Antibody Fv variants against bis(5'-nucleosyl)-tetraphosphatase [asymmetrical]

The target was bis(5'-nucleosyl)-tetraphosphatase [asymmetrical], whose residues are written without a prefix: MDKSCGVVLFNSGKVLLLRHSSISSRGGGHWDFPKGHIDDGETEIQTALRELVEETGIEQVKVVDGFRDTIIYTFSGGQEQIGKEVVFFLATTKESKVTLSHEHIDYSWLDFDSAFSRLTYDNARQVLRNAIEFYVNV

The starting Fv, with its heavy (H:) and light (L:) chains each numbered sequentially, was: VH: QVQLVQSGAEVKKPGASVKVSCKAFGYNFTNFDIHWVRQAPGQGLEWVGWIDPQYDVTNYAQKFQGRVTMTRDTSISTAYMELSRLRSDDTAVYYCARAVPFGNVLNIWGQGTMVTVSS VL: DIQMTQSPSSVSASVGDRVTIACRASESISSPLNWYQQRPGKAPQLLIYAASFLKSGVPSRFSGSGSGTDFTLTINSLQPEDFATYYCQQGYSDSVTFGGGTKLEIK

Here is the predicted structure of the unmutated complex.
């Protein structure tokens, strides 16, 4: 099982989505939350925050205790299907400036309806709905 | 249990200042913005501003700019709103409320503090 | 600032009635529109967030709809405890604004 960790990140009622480069991936051009592979010796939250900094340059965040959501899907790794688990945490920031890594070609801060439409995958849309519900009801 | 508890009622003369406190219980105080909303007798809700207690960043309604100061003390999980140069039309109940950042949803409210301004 | 206009300003209705309250924004706010109930002498309480989502514990007779500039709150089968004033609030801007309120009186 391949594993990544990421962040549903809010700023002033908008969520950050990144567009993956079509040149750098087989499923390129898709919109998703910031995320990346877990390294040996890291906790899930350490991975999520490290990948956020690497992909966006955003360092100053407030992590929301108690939210952890997981999606599982498959993707093509050459000629075979590979299972993937992505763990998402919830955070906020006051930083709006994004400095993209070479793996991404675009970003956008979007309100909820626009983010639901922009997200490529239904399981990511469900993560966003879960984050909203959690935050309001804690 | 998550709650916000405000300081008691105040009676002030025109020209004075008032400082209302809002103490948070049952959650990590720095993780949520605190909004201040007032309600004059028989009137609707009027937003005064918010503070981000982690970064000490504020945003005030234009009507209150120059007269309101919002502060916090993170060691005691308390937010403050100070309104200066009071006049009779500042008589209102002042609420603090905790906001979640997406859509500025005010999901927890304090009990309110009555501020009466009279000569 | 984004102005929020509520209508009607008051309504009288009987237990069991369906009541609809309108809220209009002066410019498009997409979906960050929240609804609050305030009972006499009490602080406001969140009912609905993001136009249509009920806060946990809110009875299912409450519903919200709309996007952009036009939003509604509907109460199906009005109960005696629903006597209150209702406020809409836009959360799209960093500078929050409320509607003027709708007072619901039970006949």
């Amino acid at each position: 099982m391949d594993k990544s960790c990421g962040v549903v990140l809010f700023n002033s009622g908008k969520v950050l989505l990144l567009r993956h480069s079509s040149i750098s991936s087989r499923g390129g051009g898709h919109w998703d939350f910031p995320k990346g592979h877990i390294d040996d010796g890291e906790t899930e939250i350490q991975t999520a925050l490290r990948e956020l900094v690497e992909e966006t340059g955003i360092e100053q965040v407030k992590v929301v205790d108690g939210f952890r959501d997981t999606i599982i899907y498959t993707f093509s790794g050459g000629q075979e299907q590979i299972g993937k688990e992505v763990v998402f945490f919830l955070a906020t920031t006051k930083e709006s400036k994004v400095t993209l890594s070479h793996e991404h070609i675009d970003y956008s801060w979007l309100d909820f309806d626009s983010a639901f439409s922009r997200l490529t995958y239904d399981n990511a849309r469900q993560v966003l709905r879960n984050a909203i519900e959690f935050y309001v009801n804690v | 249990q998550v709650q916000l508890v405000q300081s008691g009622a105040e009676v002030k003369k025109p020209g004075a200042s008032v400082k209302v406190s809002c103490k948070a219980f049952g959650y990590n105080f720095t993780n949520f913005d605190i909004h201040w909303v007032r309600q004059a007798p028989g009137q609707g809700l009027e937003w005064v501003g918010w503070i981000d207690p982690q970064y000490d960043v504020t945003n005030y309604a234009q009507k209150f700019q120059g007269r309101v100061t919002m502060t916090r003390d993170t060691s005691i999980s308390t937010a403050y709103m100070e309104l200066s140069r009071l006049r009779s039309d500042d008589t209102a109940v002042y609420y603090c409320a905790r906001a979640v950042p997406f859509g500025n949803v005010l999901n927890i409210w304090g009990q309110g503090t009555m501020v009466t301004v009279s000569s | 600032d984004i102005q929020m206009t509520q209508s009607p300003s008051s309504v009288s209705a009987s237990v069991g009635d369906r009541v609809t309250i309108a809220c209009r924004a002066s410019e498009s706010i997409s979906s960050p529109l929240n609804w609050y109930q305030q009972r006499p002498g009490k602080a406001p309480q969140l009912l609905i967030y993001a136009a249509s989502f009920l806060k946990s514990g809110v009875p299912s007779r409450f519903s919200g709809s709309g996007s952009g500039t036009d939003f509604t709150l509907t109460i199906n089968s009005l109960q005696p405890e629903d006597f209150a004033t209702y406020y809409c609030q836009q959360g799209y801007s960093d500078s929050v604004t409320f509607g003027g309120g709708t007072k619901l009186e039970i006949k």

All structures and binding effects described here were predicted by a model, and none should be taken as an experimental result.

Trial 1 tested H:D52→E in CDR-H2, and predicted affinity stayed about the same. The aspartate had formed salt bridges with the target's K62 and K94. Glutamate, longer by one methylene, kept the bridge to K62 and still lay against K94, but no longer paired with its charge. The extra reach apparently offered no advantage, and H:D52 was kept.

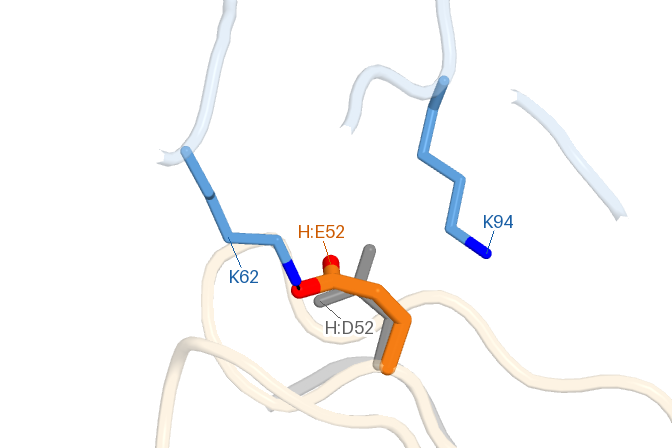
H:D52→E is shown beside K62 and K94, with the old side chain in gray, the new one in orange and target residues in blue. The close-ups each come from a single predicted structure, whose polar contacts are dashed; only those that persist from model to model count as bonds in the text.

In trial 2, H:Q54→Y in CDR-H2 gave a better predicted binder than the starting design. Both side chains rested against K62, but an aromatic ring offers a broader surface to the hydrocarbon part of a lysine. Elsewhere, the H:N31 backbone gained a hydrogen bond to Y135, H:Y55 gained one to the Q60 backbone, and H:F102 reached K14. The benefit may have come from the ring itself or from this wider settling of the interface. The mutation was carried forward.

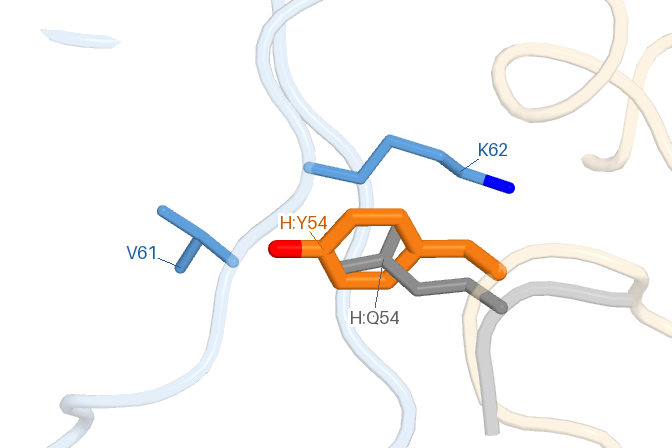
H:Q54→Y is shown with target residues V61 and K62.

Trial 3, L:K55→R in CDR-L2, came out level with the best design so far in the prediction. The lysine had only grazed V136 and N137, and the arginine grazed N137 alone, while H:F102 lost contact with D111. Exchanging one positive side chain for another at the rim of the site seemed to matter little, and the lysine stayed.

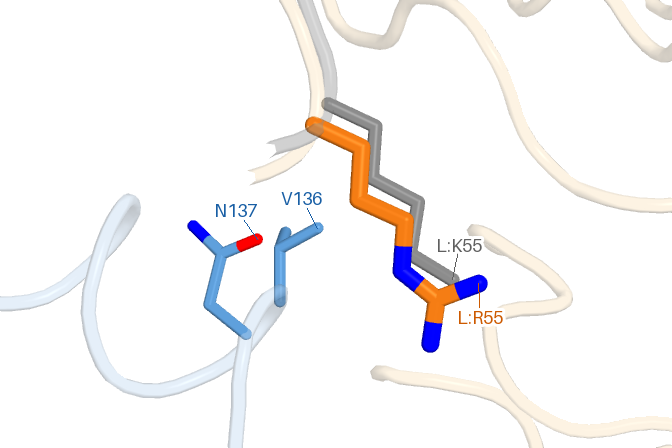
L:K55→R is shown near target residues V136 and N137.

Trial 4 introduced L:Y49→P, which was expected to reduce affinity sharply. Although it belongs to the framework, the tyrosine had packed against I132 and V136 on a target helix. With proline, the model could not place the Fv reliably, so no new contacts could be assigned. Losing the ring probably removed useful packing, and proline may also have distorted the local backbone. The mutation was dropped.

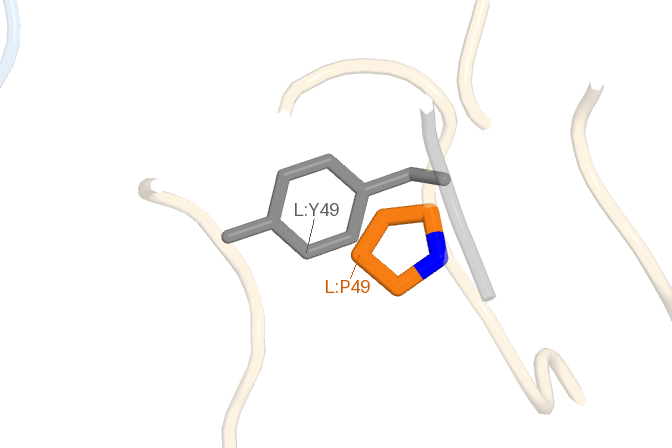
L:Y49→P is shown with the old binder overlaid on the new pose and no target residue near enough to draw.

In trial 5, H:V100→I in CDR-H3 came out far behind in the prediction and was discarded. The valine had sat against Y135 and V136 on the same helix, whereas the isoleucine variant had no trustworthy bound arrangement. Isoleucine is also hydrophobic and branched, and only one carbon larger. This suggested a tight limit on space, though the uncertain structure could not establish a clash.

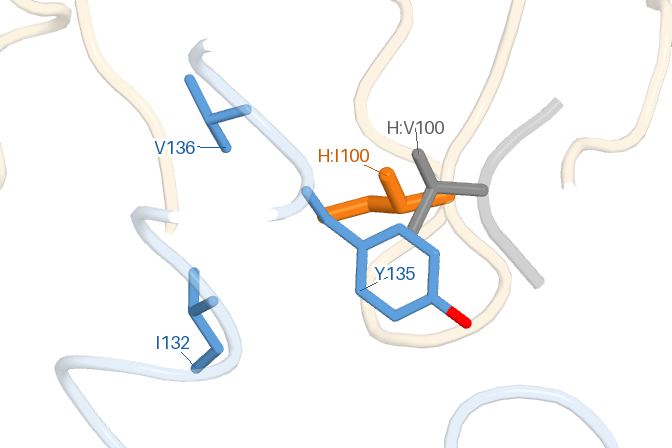
H:V100→I is shown with target residues I132, Y135 and V136.

Trial 6 changed the next CDR-H3 residue, H:P101→S, with little effect on predicted binding. Proline had packed against Y135 and shared a main-chain hydrogen bond with G13. Serine only brushed S12, G13, T92 and Y135. Its neighbor H:F102 lost contact with D111 but gained a main-chain hydrogen bond with S12, which may have compensated. The proline was retained.

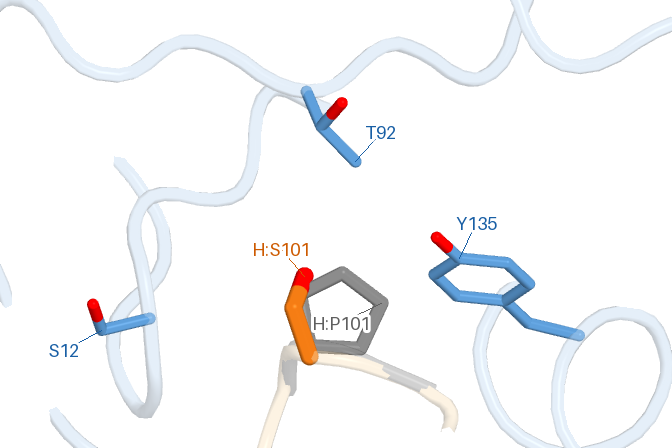
H:P101→S is shown among target residues S12, T92 and Y135.

Trial 7 tried L:Y49→R in the framework and produced a much poorer predicted binder. The tyrosine's contacts with I132 and V136 gave way to a complex too uncertain to interpret. Arginine is large and lacks proline's backbone restrictions, so the two results together pointed to the loss of the flat ring against these hydrophobic residues. The tyrosine stayed.

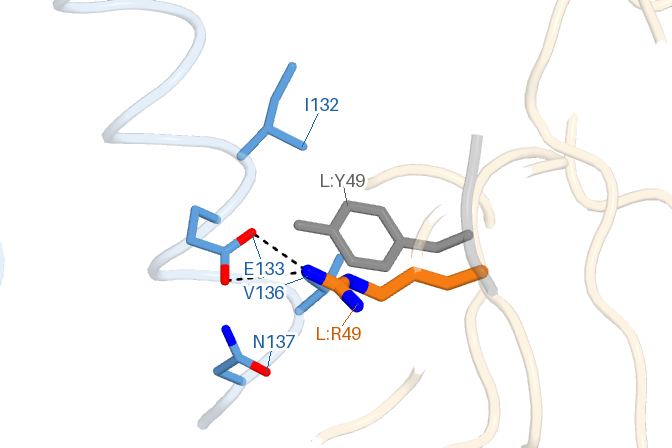
L:Y49→R is shown with target residues I132, E133, V136 and N137.

In trial 8, H:R98→L in CDR-H3 was expected neither to help nor to hurt. Arginine had hydrogen-bonded to the V138 backbone, and leucine made no lasting contact with the target. Packing appeared between H:V2 and V138, H:F102 and Y135, and L:K55 and V136, while H:N31 lost its bond to Y135 and H:F102 left K14 and D111. These shifts may have roughly cancelled, and the mutation was not adopted.

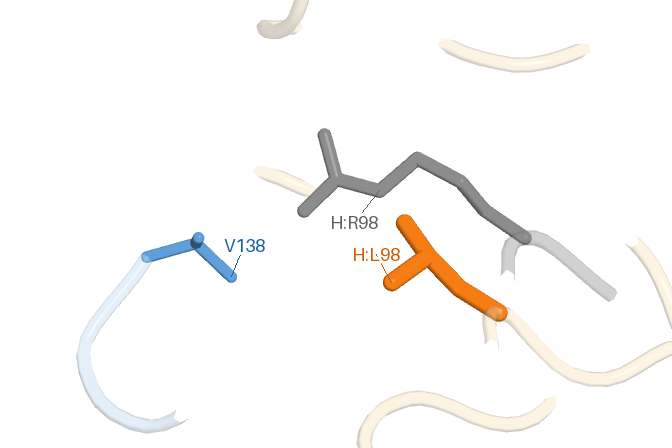
H:R98→L is shown next to target residue V138.

Trial 9 made L:P32→I in CDR-L1, leaving predicted affinity essentially unchanged. Like proline, isoleucine made only glancing contact with D111, and H:F102 lost its packing with K14 and D111. A branched hydrocarbon apparently found little to engage beside this acidic residue. The best design so far stood.

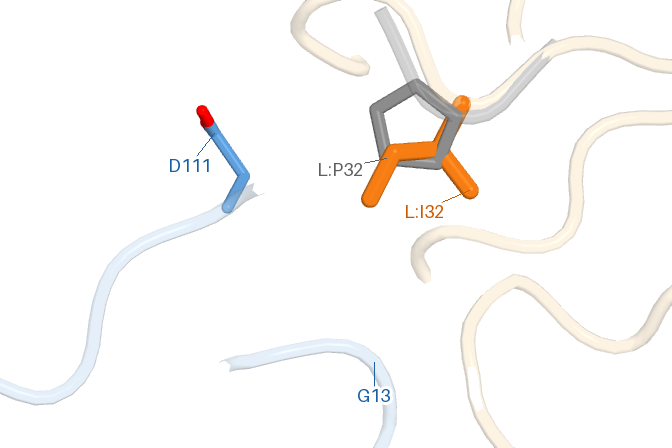
L:P32→I is shown with target residues G13 and D111.

With L:K55→L in CDR-L2, trial 10 came out about even in the prediction. Leucine skimmed V136 and N137 much as lysine had. H:N31 gained packing with V64, while contacts were lost between H:F102 and D111, H:N107 and the Y135 backbone, and, in terms of packing, L:S56 and N137. Since arginine and leucine were both tolerated, charge seemed unimportant at this position. The lysine was kept.

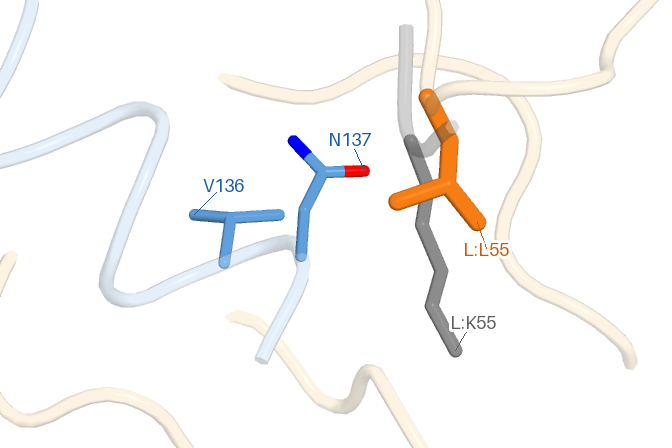
L:K55→L is shown near target residues V136 and N137.

Trial 11 tested H:Y55→F in CDR-H2, which was expected to enhance affinity greatly. Tyrosine had hydrogen-bonded to the Q60 backbone and leaned on K94. Without the hydroxyl, the ring lay across Q60, V61, K62, T93 and K94. H:N31 also gained packing with V64, while H:F102 lost D111 and H:N107 lost its bond to the Y135 backbone. The hydroxyl had plausibly held the ring away from a closer fit, since even polar residues such as glutamine and lysine present nonpolar stems. This variant became the best design so far.

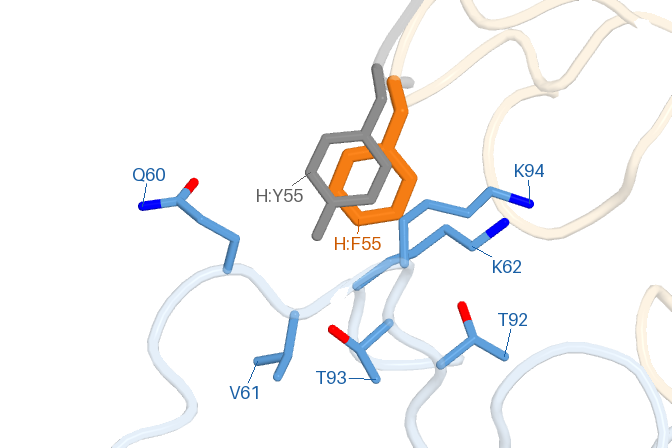
H:Y55→F is shown with target residues Q60, V61, K62, T92, T93 and K94.

In trial 12, H:F32→R in CDR-H1 was expected to hurt considerably. Phenylalanine had packed against Y135 and V138. Arginine still lay on Y135 and formed hydrogen bonds to the backbones of both, but lost the V138 packing. H:P101 reached T92 and H:N107 regained its bond to the Y135 backbone, while H:N31 lost its own bond to Y135. The new polar contacts apparently could not repay the loss of the ring and the cost of partly burying a charge. H:F32 was retained.

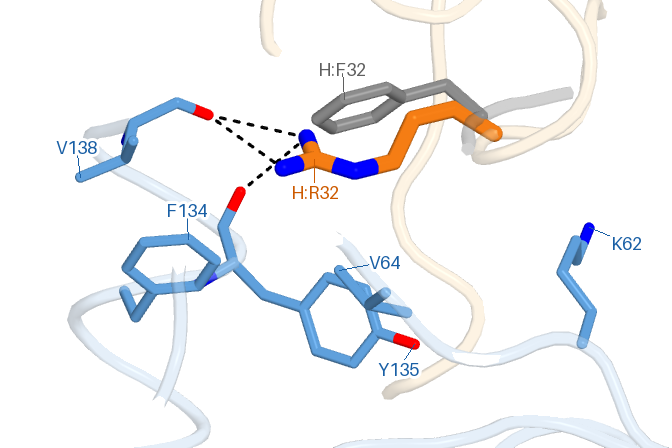
H:F32→R is shown with target residues K62, V64, F134, Y135 and V138.

Trial 13, L:Y49→F in the framework, gave a poorer predicted binder, though the loss was smaller than with proline or arginine. Phenylalanine preserved the packing with I132 and V136, which fit the idea that the ring did much of the work. The contacts did not explain why removing the hydroxyl carried a cost. The mutation was set aside.

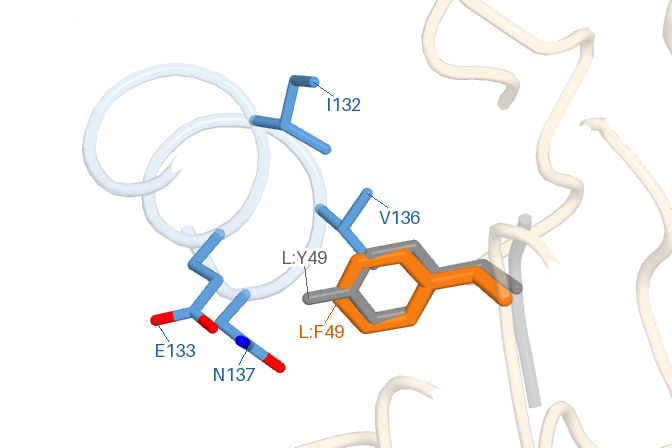
L:Y49→F is shown beside target residues I132, E133, V136 and N137.

Trial 14 introduced H:F32→E in CDR-H1 and fell far behind the best design so far in the prediction. Glutamate kept contact with Y135 but not V138. H:D33 gained a salt bridge with K94, and H:P101 gained packing with F10 and a main-chain bond with G13, but H:N31 lost its bond to Y135 and H:V105 left V136. With either charge faring badly, the position probably needed a neutral, hydrophobic surface, and the phenylalanine stayed.

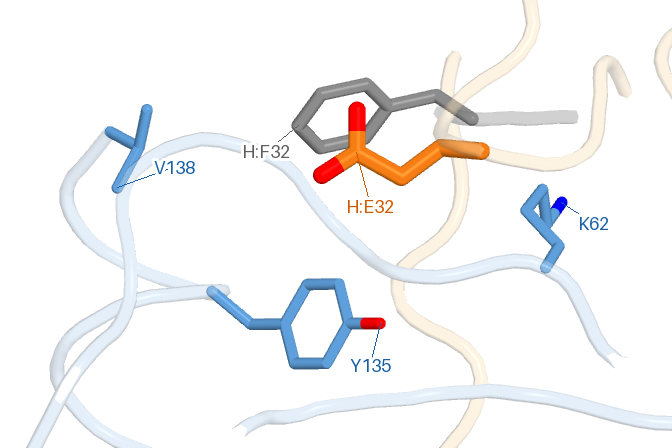
H:F32→E is shown with target residues K62, Y135 and V138.

In trial 15, H:V105→W in CDR-H3 was expected to reduce affinity by a wide margin. Valine had touched V136, and tryptophan reached I132 as well. H:D33 gained a salt bridge with K94, and H:P101 engaged G13 and T92. However, H:V100 lost its packing with V136, H:N107 its bond to the V136 backbone, and H:N31 its bond to Y135. The bulky indole seemed to gain its own contact by displacing other residues from the helix. It was not kept.

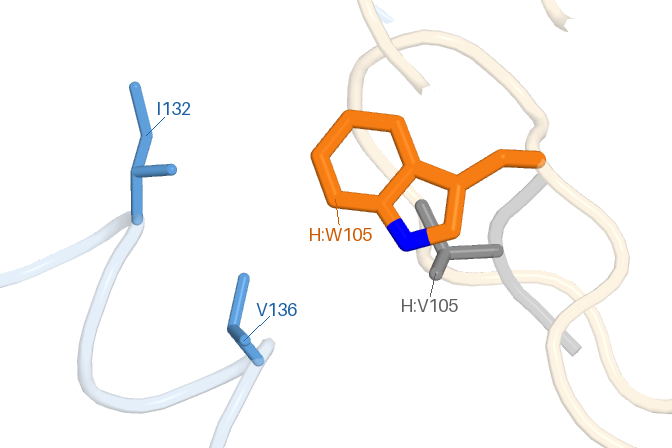
H:V105→W is shown against target residues I132 and V136.

Trial 16 tested L:P32→Y in CDR-L1, which came out ahead in the prediction. In the best design so far, the proline had no consistent contact with the target. Tyrosine packed against G13 and D111 and hydrogen-bonded to the backbones of G13 and F112, with no contacts lost elsewhere. Its length and polar tip likely let it reach main-chain groups that isoleucine could not. The mutation was carried forward.

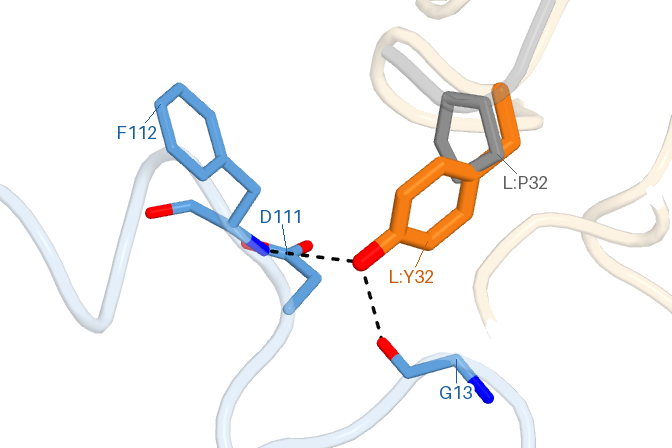
L:P32→Y is shown with target residues G13, D111 and F112.

In trial 17, H:P101→Q in CDR-H3 made no appreciable difference to predicted affinity. Proline's packing against Y135 was replaced by packing with T92 and by hydrogen bonds from the glutamine's backbone to Y135 and the G13 main chain. H:N31 gained bonds to the V63 and D65 backbones, while H:F102 lost contact with G13. The added bonds may have done little more than replace bonds to water. The proline stayed.

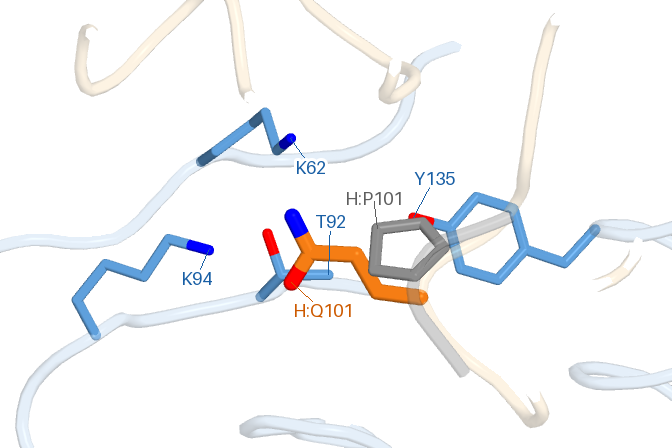
H:P101→Q is shown among target residues K62, T92, K94 and Y135.

The best design overall carried H:Q54→Y/H:Y55→F/L:P32→Y and was a far better predicted binder than the start, with a confidently modelled interface. Its sequence was: VH: QVQLVQSGAEVKKPGASVKVSCKAFGYNFTNFDIHWVRQAPGQGLEWVGWIDPYFDVTNYAQKFQGRVTMTRDTSISTAYMELSRLRSDDTAVYYCARAVPFGNVLNIWGQGTMVTVSS VL: DIQMTQSPSSVSASVGDRVTIACRASESISSYLNWYQQRPGKAPQLLIYAASFLKSGVPSRFSGSGSGTDFTLTINSLQPEDFATYYCQQGYSDSVTFGGGTKLEIK

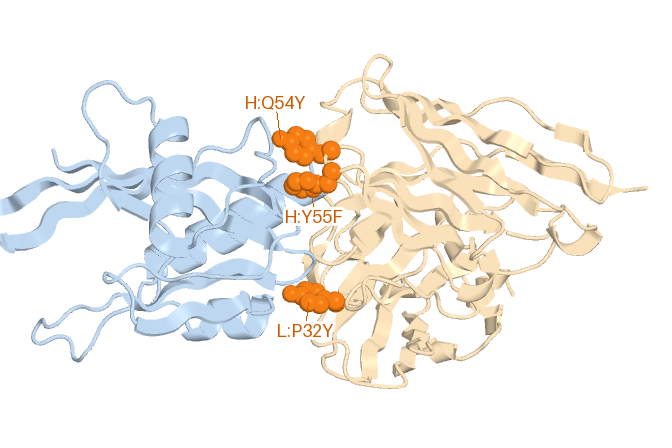
The whole final complex is shown with the target in pale blue, the binder in pale orange and the side chains that differ from the start as orange spheres.

Taken together, the predictions favored closely fitted hydrophobic side chains around the target's I132, Y135, V136 and V138. That meant phenylalanine at H:32, valines at H:100 and H:105, and tyrosine at L:49, with H:F102, which was never varied, spanning F10, G13, F112 and I132. Around K62 and K94, they favored tyrosine at H:54 and especially phenylalanine at H:55, beside an acidic H:52 that could be aspartate or glutamate. Near G13, D111 and F112, they favored a tyrosine at L:32 able to reach the target's backbone. H:98, H:101 and L:55 tolerated the mutations tried without benefiting from them.

The predictions argued against a charge at H:32, extra bulk at H:100 or H:105, and any of the tested replacements for L:Y49. Hydroxyl groups had to be judged by site, since removing one was expected to help at H:55 and to hurt at L:49. Added hydrogen bonds alone were a poor guide, and keeping the packing along the target's C-terminal helix appeared to matter more.